The starting design is a nanobody directed at MESH1, a guanosine-3',5'-bis(diphosphate) 3'-pyrophosphohydrolase from Microbotryomycetes. All structures and binding outcomes here are computed, not measured.

Target sequence: MSLTADLPLTPITTDPSLTFQLLSTAHFAAVAHSQQRRKSPSSPAYVQHPLHVAALLASPASSLHPNPPVEVLQAAMLHDVIEDTETTVQELRERFGDVVTNIVLECSDDKSLSKEARKQAQIDHSPHKSDEAKHVKLADKLSNLTDLMSAKGRPAGWSVQRIQEYFVWSKRVTDSCKHVNPGLGEKLDEIYRSGTFELGGKTYKCHPDCE

Starting nanobody: QVQLVESGGGLVQAGGSLRLSCAASGRTSTINAMGWFRQAQGKEREFVATITWDDGETYYTNSVKGRFTISRDDATNTVYLQMNSLKPEDTAIYYCAAMVSAGGPRLGQAEWYAYWGQGTQVTVSS

Co-folded model of the target and the binder:
Amino acid sequence: MSLTADLPLTPITTDPSLTFQLLSTAHFAAVAHSQQRRKSPSSPAYVQHPLHVAALLASPASSLHPNPPVEVLQAAMLHDVIEDTETTVQELRERFGDVVTNIVLECSDDKSLSKEARKQAQIDHSPHKSDEAKHVKLADKLSNLTDLMSAKGRPAGWSVQRIQEYFVWSKRVTDSCKHVNPGLGEKLDEIYRSGTFELGGKTYKCHPDCE
Amino acid sequence: QVQLVESGGGLVQAGGSLRLSCAASGRTSTINAMGWFRQAQGKEREFVATITWDDGETYYTNSVKGRFTISRDDATNTVYLQMNSLKPEDTAIYYCAAMVSAGGPRLGQAEWYAYWGQGTQVTVSS
């Protein structure tokens, strides 16, 4: 019996700079969001969201699997840093280059508009986004919708109507993007078609008007 | 994925006029605004004018208001800068730029523009 066998470890056998790019991007996002929390009851770190968005894009459910472009994953991890943190566009370009930054800019709202106008602008602009930004948009919505479907992930105090309005709005944004990622598109369609959530001991349809 | 090509620069006497054009090609559907920046020798690039794609609103830096007019042709994805009453201080390389983010108060900030042309020289002699 050989007692010298070690447990096998899986070395990274592809471009080693890819590992550094992804981990350093995740670290940057975590630092940038360090003072920001999600609005669910346990107030977890905000960076959970952009990391989840990148993970969805890399997951087997995504049509980008198994070879998602590194720049799309980086943009997913960074997609809220301009909008939500003190990170400047110049800083982002210097650290991550123009390709990643331009995808992040496509994902950034006009802060001078009211909340309602920003939501309408997402609907109006989503058909015209680059394929890269459309991937990020799909994963972003899927991450947020998944949170809304559970009491653990849902912001405190939302009414059934407010929750359902979010799903209705989200479908209007994602319908024009689904063609770039049929895998994530099908996940979203399953939620819109047949997804439910529980609130106050009762079960409700996520999207009230879908079959 | 957007390419911008400027034309129309040149040498002109003070008080004269020039018309710059910038043709966009490639993934032009992503464009939310197009405009012009300029850079004089030894100075920082500065905002000149921008027009938004959705509603056609125009924005100008103060030193060119009343003298410069920005316009667009949707059919050709081209913007124009009509420059009248030119002054020696207008001498610069003029760059066309395109924004892909939702616009807002950042229209005058160069770092928010995703695509840039190569520039065209405008020289105004006294």

Numbering runs sequentially along each chain, without an antibody scheme. The nanobody's CDR3 makes most of the contact, with W112 resting against the target's I82, V89 and L105. CDR1 lies along target residues H128 to S130, and CDR2 reaches H125. Each mutant is built on the working design, meaning the best so far, and compared with it.

Consider first D54G, which removes a CDR2 aspartate that hydrogen-bonds to the target's H125. Predicted affinity is about the same, so D54 stays. Glycine makes no lasting contact, suggesting that the bond contributes little.

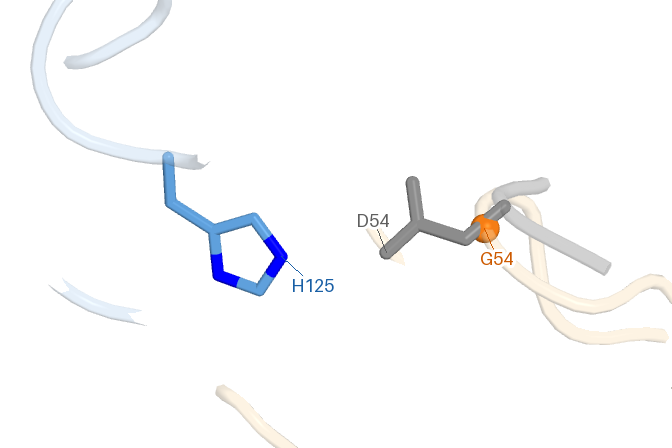
D54G near target H125, with the old side chain in gray, the new one in orange and target residues in blue. Only one of the repeated predictions is pictured each time, with dashes for its possible hydrogen bonds; the description keeps to bonds found in a majority of the models.

R27 in CDR1 grazes the target's S130 and D131. If the binder takes on R27Y, its engagement is predicted to be severely impaired. No reliable pose emerges, but arginine's charge may matter beside the target's acidic D131 and E132.

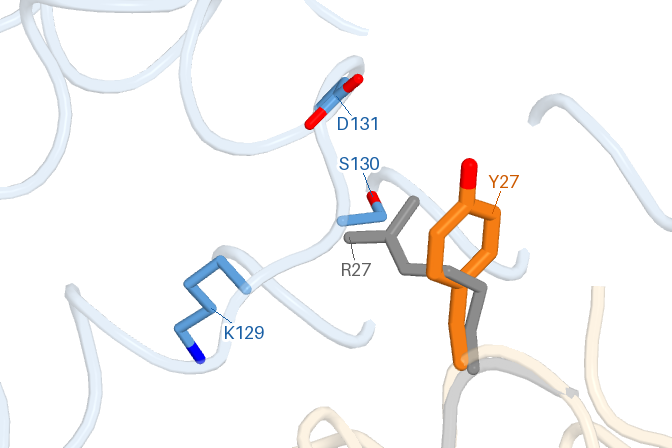
R27Y beside target K129, S130 and D131.

G103R/E111I changes CDR3, where G103 skims the target's D110, and E111 leans on V89 while its backbone hydrogen-bonds to R93. Predicted binding heads sharply downward. The mutant cannot be placed with confidence, and either substitution could be responsible.

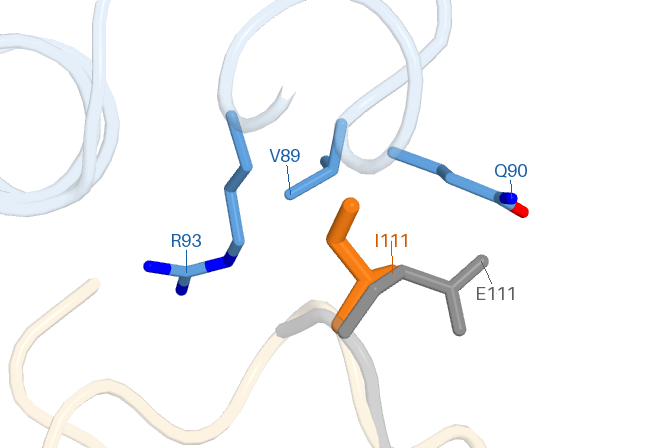
E111I laid onto the earlier design's pose, with target V89, Q90 and R93.

V100 in CDR3 sits against the target's E106. With V100R in place, predicted binding falls steeply. The pose is uncertain. Although arginine could in principle pair with that glutamate, it may be too long for the space valine occupies.

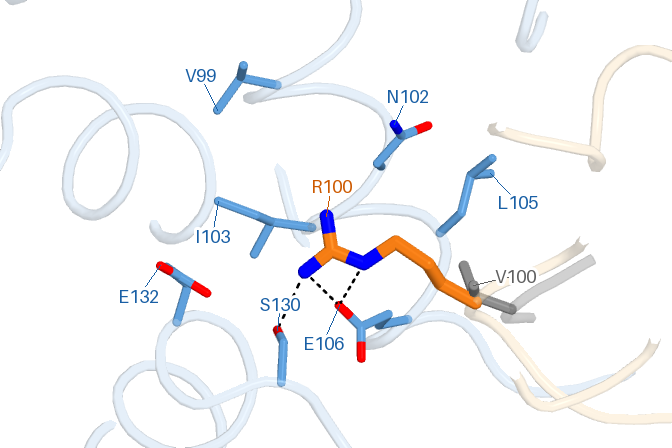
V100R among target residues including N102, L105, E106 and E132.

Next door, the binder's S101 touches the target's L105. With S101G in place, the binder roughly matches the working design in predicted binding, and serine stays. Glycine only brushes L105 and E106, so the serine side chain probably adds little.

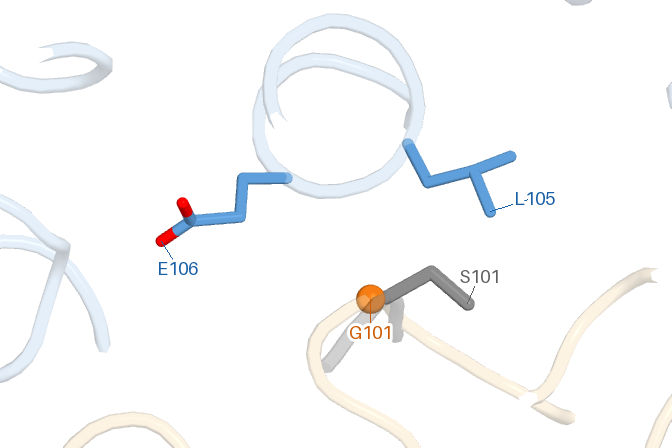
S101G beside target L105 and E106.

P105 in CDR3 rests on the target's S112. The binder bearing P105R is predicted to stick far worse than the working design. There is no dependable pose to inspect, but proline restricts the backbone and may help hold this loop in shape.

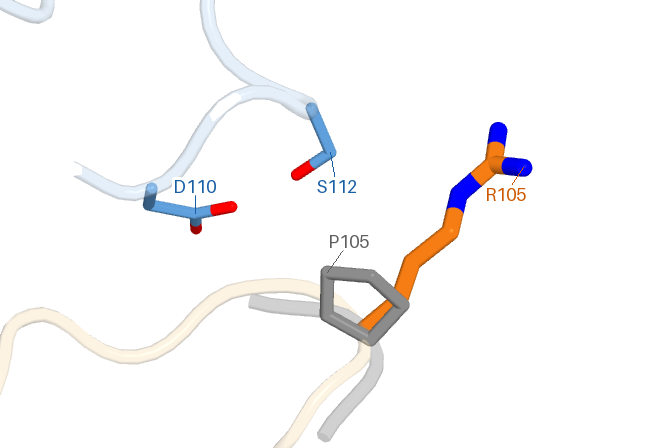
P105R near target D110 and S112.

Consider D54Q, which makes the binder's hydrogen-bond partner for target H125 longer and neutral. Computed affinity is neither clearly raised nor lowered, and the substitution is not kept. Glutamine preserves the bond, and the binder's A102 gains contact with target D109. The negative charge at position 54 seems dispensable.

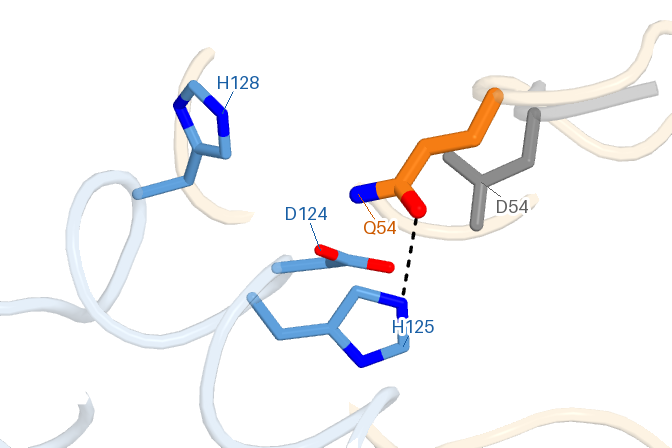
D54Q with target D124, H125 and H128.

E111Y changes only the CDR3 glutamate that meets the target's V89 and R93. If the binder takes it on, engagement is expected to suffer greatly. No convincing pose is found. Although the original bond uses the backbone, the side chain evidently matters, perhaps through its shape or its charge near R93.

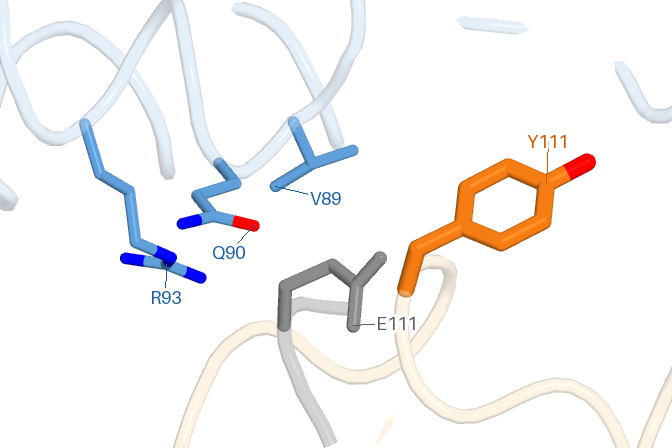
E111Y beside target V89, Q90 and R93.

E57K reverses the charge of a CDR2 residue that has no stable contact with the target. The direction of predicted binding is upward, and E57K enters the working design. Lysine makes no stable contact either, so contacts do not explain the gain. Longer-range attraction to the target's acidic residues is one possibility.

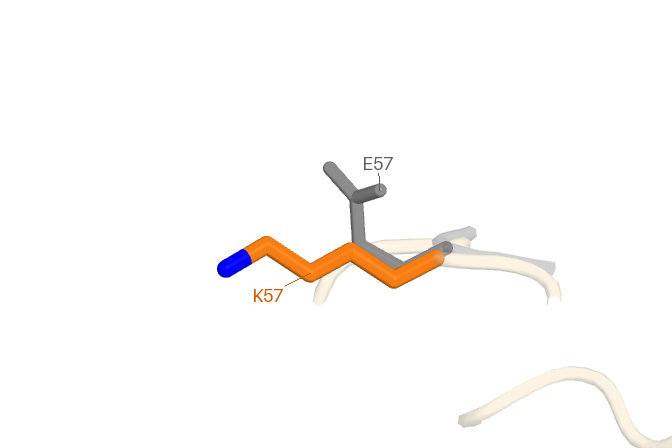
E57K, with no target residue close enough to be drawn.

T30 in CDR1 lies against the target's K129 and S130. With T30S in place, modelled binding falls. Serine forms a backbone-to-backbone hydrogen bond with target H128 and the binder's R27 settles against S130, but its S29 loses a bond to the H128 backbone. Threonine's methyl group may help keep the loop seated.

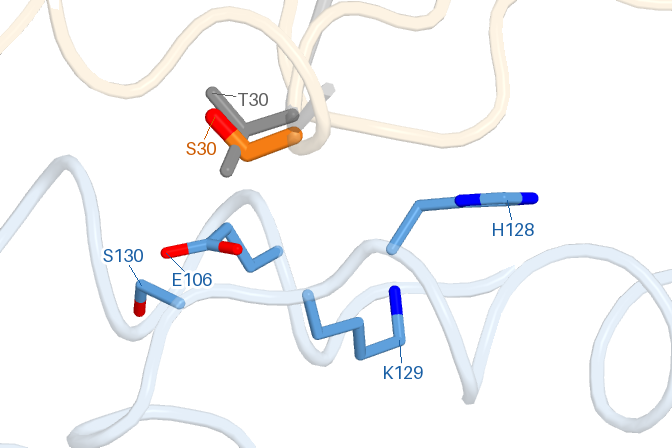
T30S with target E106, H128, K129 and S130.

W53R/A114S replaces a CDR2 tryptophan with no lasting target contact and a CDR3 alanine that touches the target's N102. With both in place, the binder is predicted to outperform the working design, and both are carried forward. R53 lightly meets target H128, while S114 sits against N102 and hydrogen-bonds to it. A small hydroxyl suits that amide, and arginine adds positive charge, but their contributions cannot be separated here.

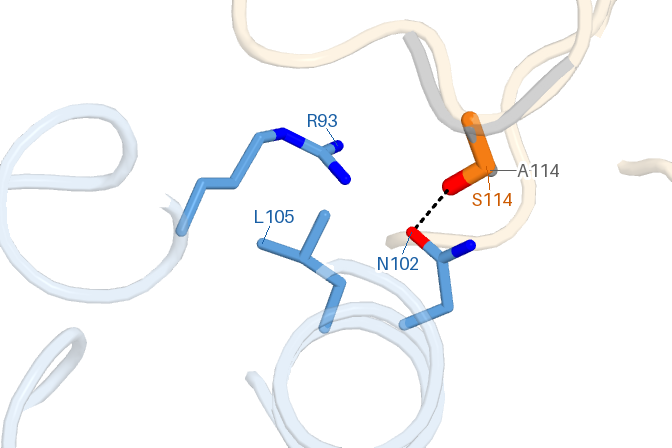
A114S beside target R93, N102 and L105.

The binder's A102 now lies against the target's D109 and D110. The mutant bearing A102K is expected to stick much less well than the working design. Lysine contacts D110 and H125 but forms no salt bridge, so it may add bulk without a compensating charge pair.

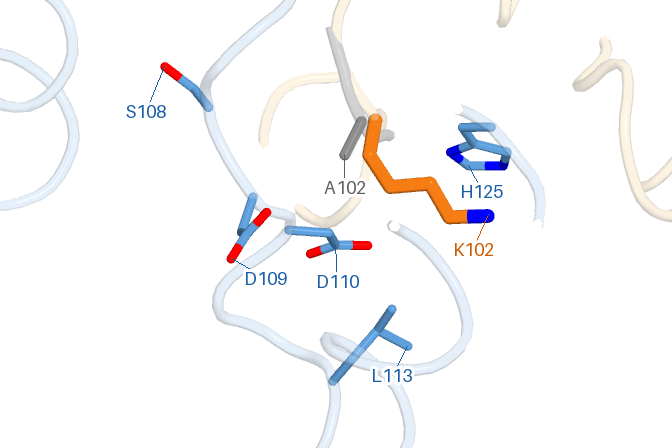
A102K among target residues including D109, D110 and H125.

Consider S101F, which puts an aromatic ring in place of the CDR3 serine touching target L105. Predicted affinity is raised, and F101 joins the working design. It lies across the target's S108, D109 and D110, while the binder's A102 loses contact with D110 and its R106 loses a hydrogen bond to the D109 backbone. The ring's broad contact with this loop plausibly outweighs those losses.

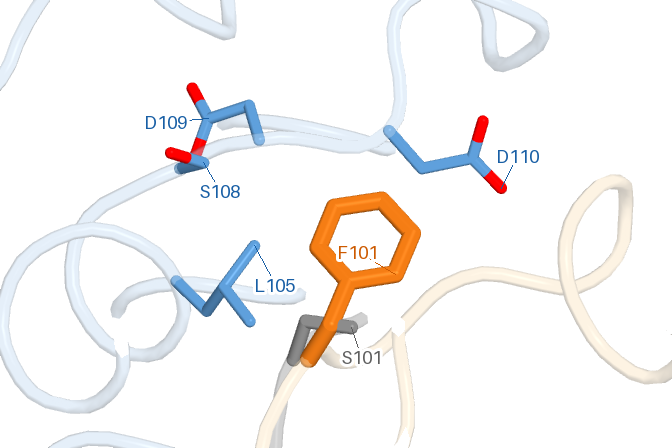
S101F with target L105, S108, D109 and D110.

A102R/E111D alters the binder's A102, now against target H125, and its E111, still at V89 and R93. If the binder takes on this pair, its computed engagement is badly weakened. R102 hydrogen-bonds to H125, D111 keeps the old contacts and adds target Q90, and the binder's R53 comes away from H128. These contacts do not readily explain so large a drop, and neither substitution can be singled out.

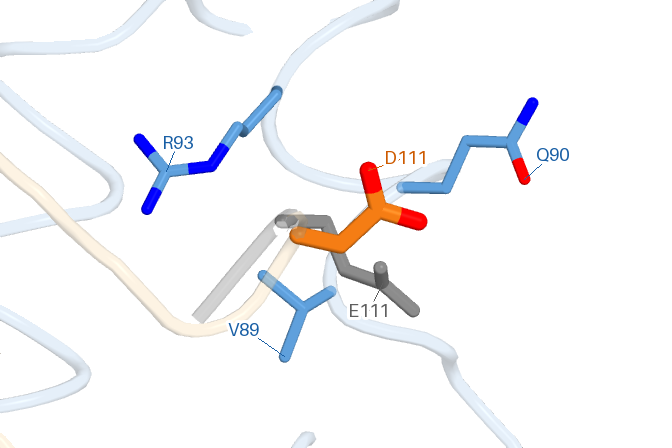
E111D beside target V89, Q90 and R93.

S114V replaces the CDR3 serine that touches and hydrogen-bonds to the target's N102. Predicted binding moves far downward, and no trustworthy pose remains. Both alanine and serine are accommodated here, so valine's branched bulk is a likelier cause than the missing hydroxyl alone.

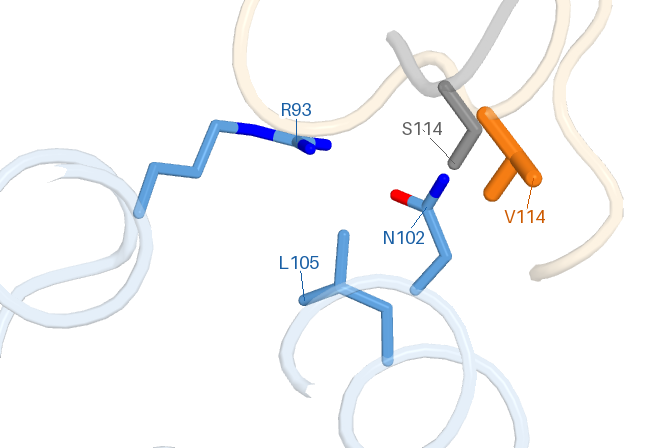
S114V near target R93, N102 and L105.

S29G/R53S trims two binder residues that rest on the target's H128, with S29 also bonding to its backbone. With the pair in place, predicted binding stays about level, and the working design is unchanged. G29 only grazes H128, S53 makes no lasting contact, and the binder's E111 gains contact with target Q90. The original side-chain contacts with H128 appear to be optional.

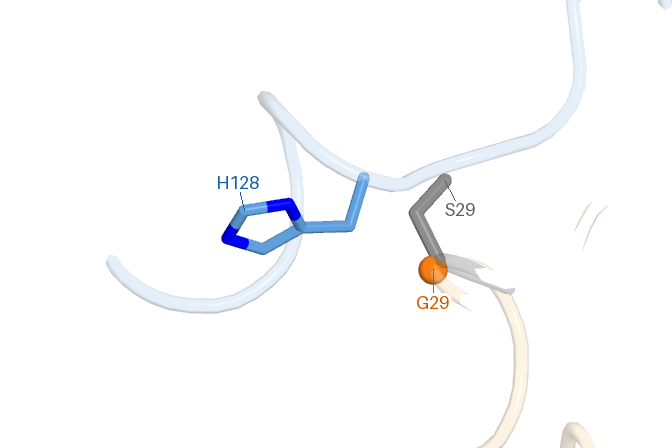
S29G beside target H128.

The best design overall is W53R/E57K/S101F/A114S. It is predicted to bind far better than the starting nanobody, with moderate confidence in the modelled interface.

Final nanobody: QVQLVESGGGLVQAGGSLRLSCAASGRTSTINAMGWFRQAQGKEREFVATITRDDGKTYYTNSVKGRFTISRDDATNTVYLQMNSLKPEDTAIYYCAAMVFAGGPRLGQAEWYSYWGQGTQVTVSS

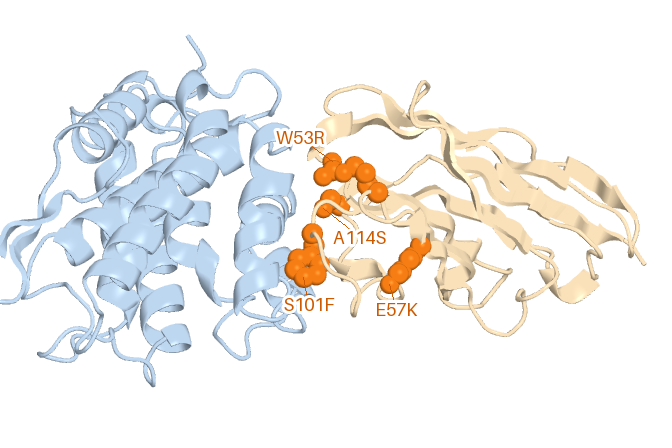
The final complex, with the target in pale blue, the binder in pale orange and side chains that differ from the start as orange spheres.

Against this target, the predictions favor an interface carried by CDR3. Its W112, never varied, covers the target's I82, V89 and L105, while the backbones of E111 and Y113 hold target R93. On the binder, they favor an aromatic ring at 101 against the target's S108 to D110 loop, a small residue such as serine at 114 facing N102, and keeping V100, A102, P105 and E111. Outside CDR3, they favor R27, which ends up in a salt bridge with target E132, along with threonine at 30 and lysine over glutamate at 57. Binder positions 29, 53 and 54 look tolerant.

The substitutions to avoid are long, positively charged side chains at 100, 102 and 105, tyrosine at 27 or 111, and valine at 114. Although the site has several acidic residues, added positive charge fares well in these predictions only at the CDR2 periphery, and every mutant that adds a lysine or arginine to CDR3 is predicted to bind far worse.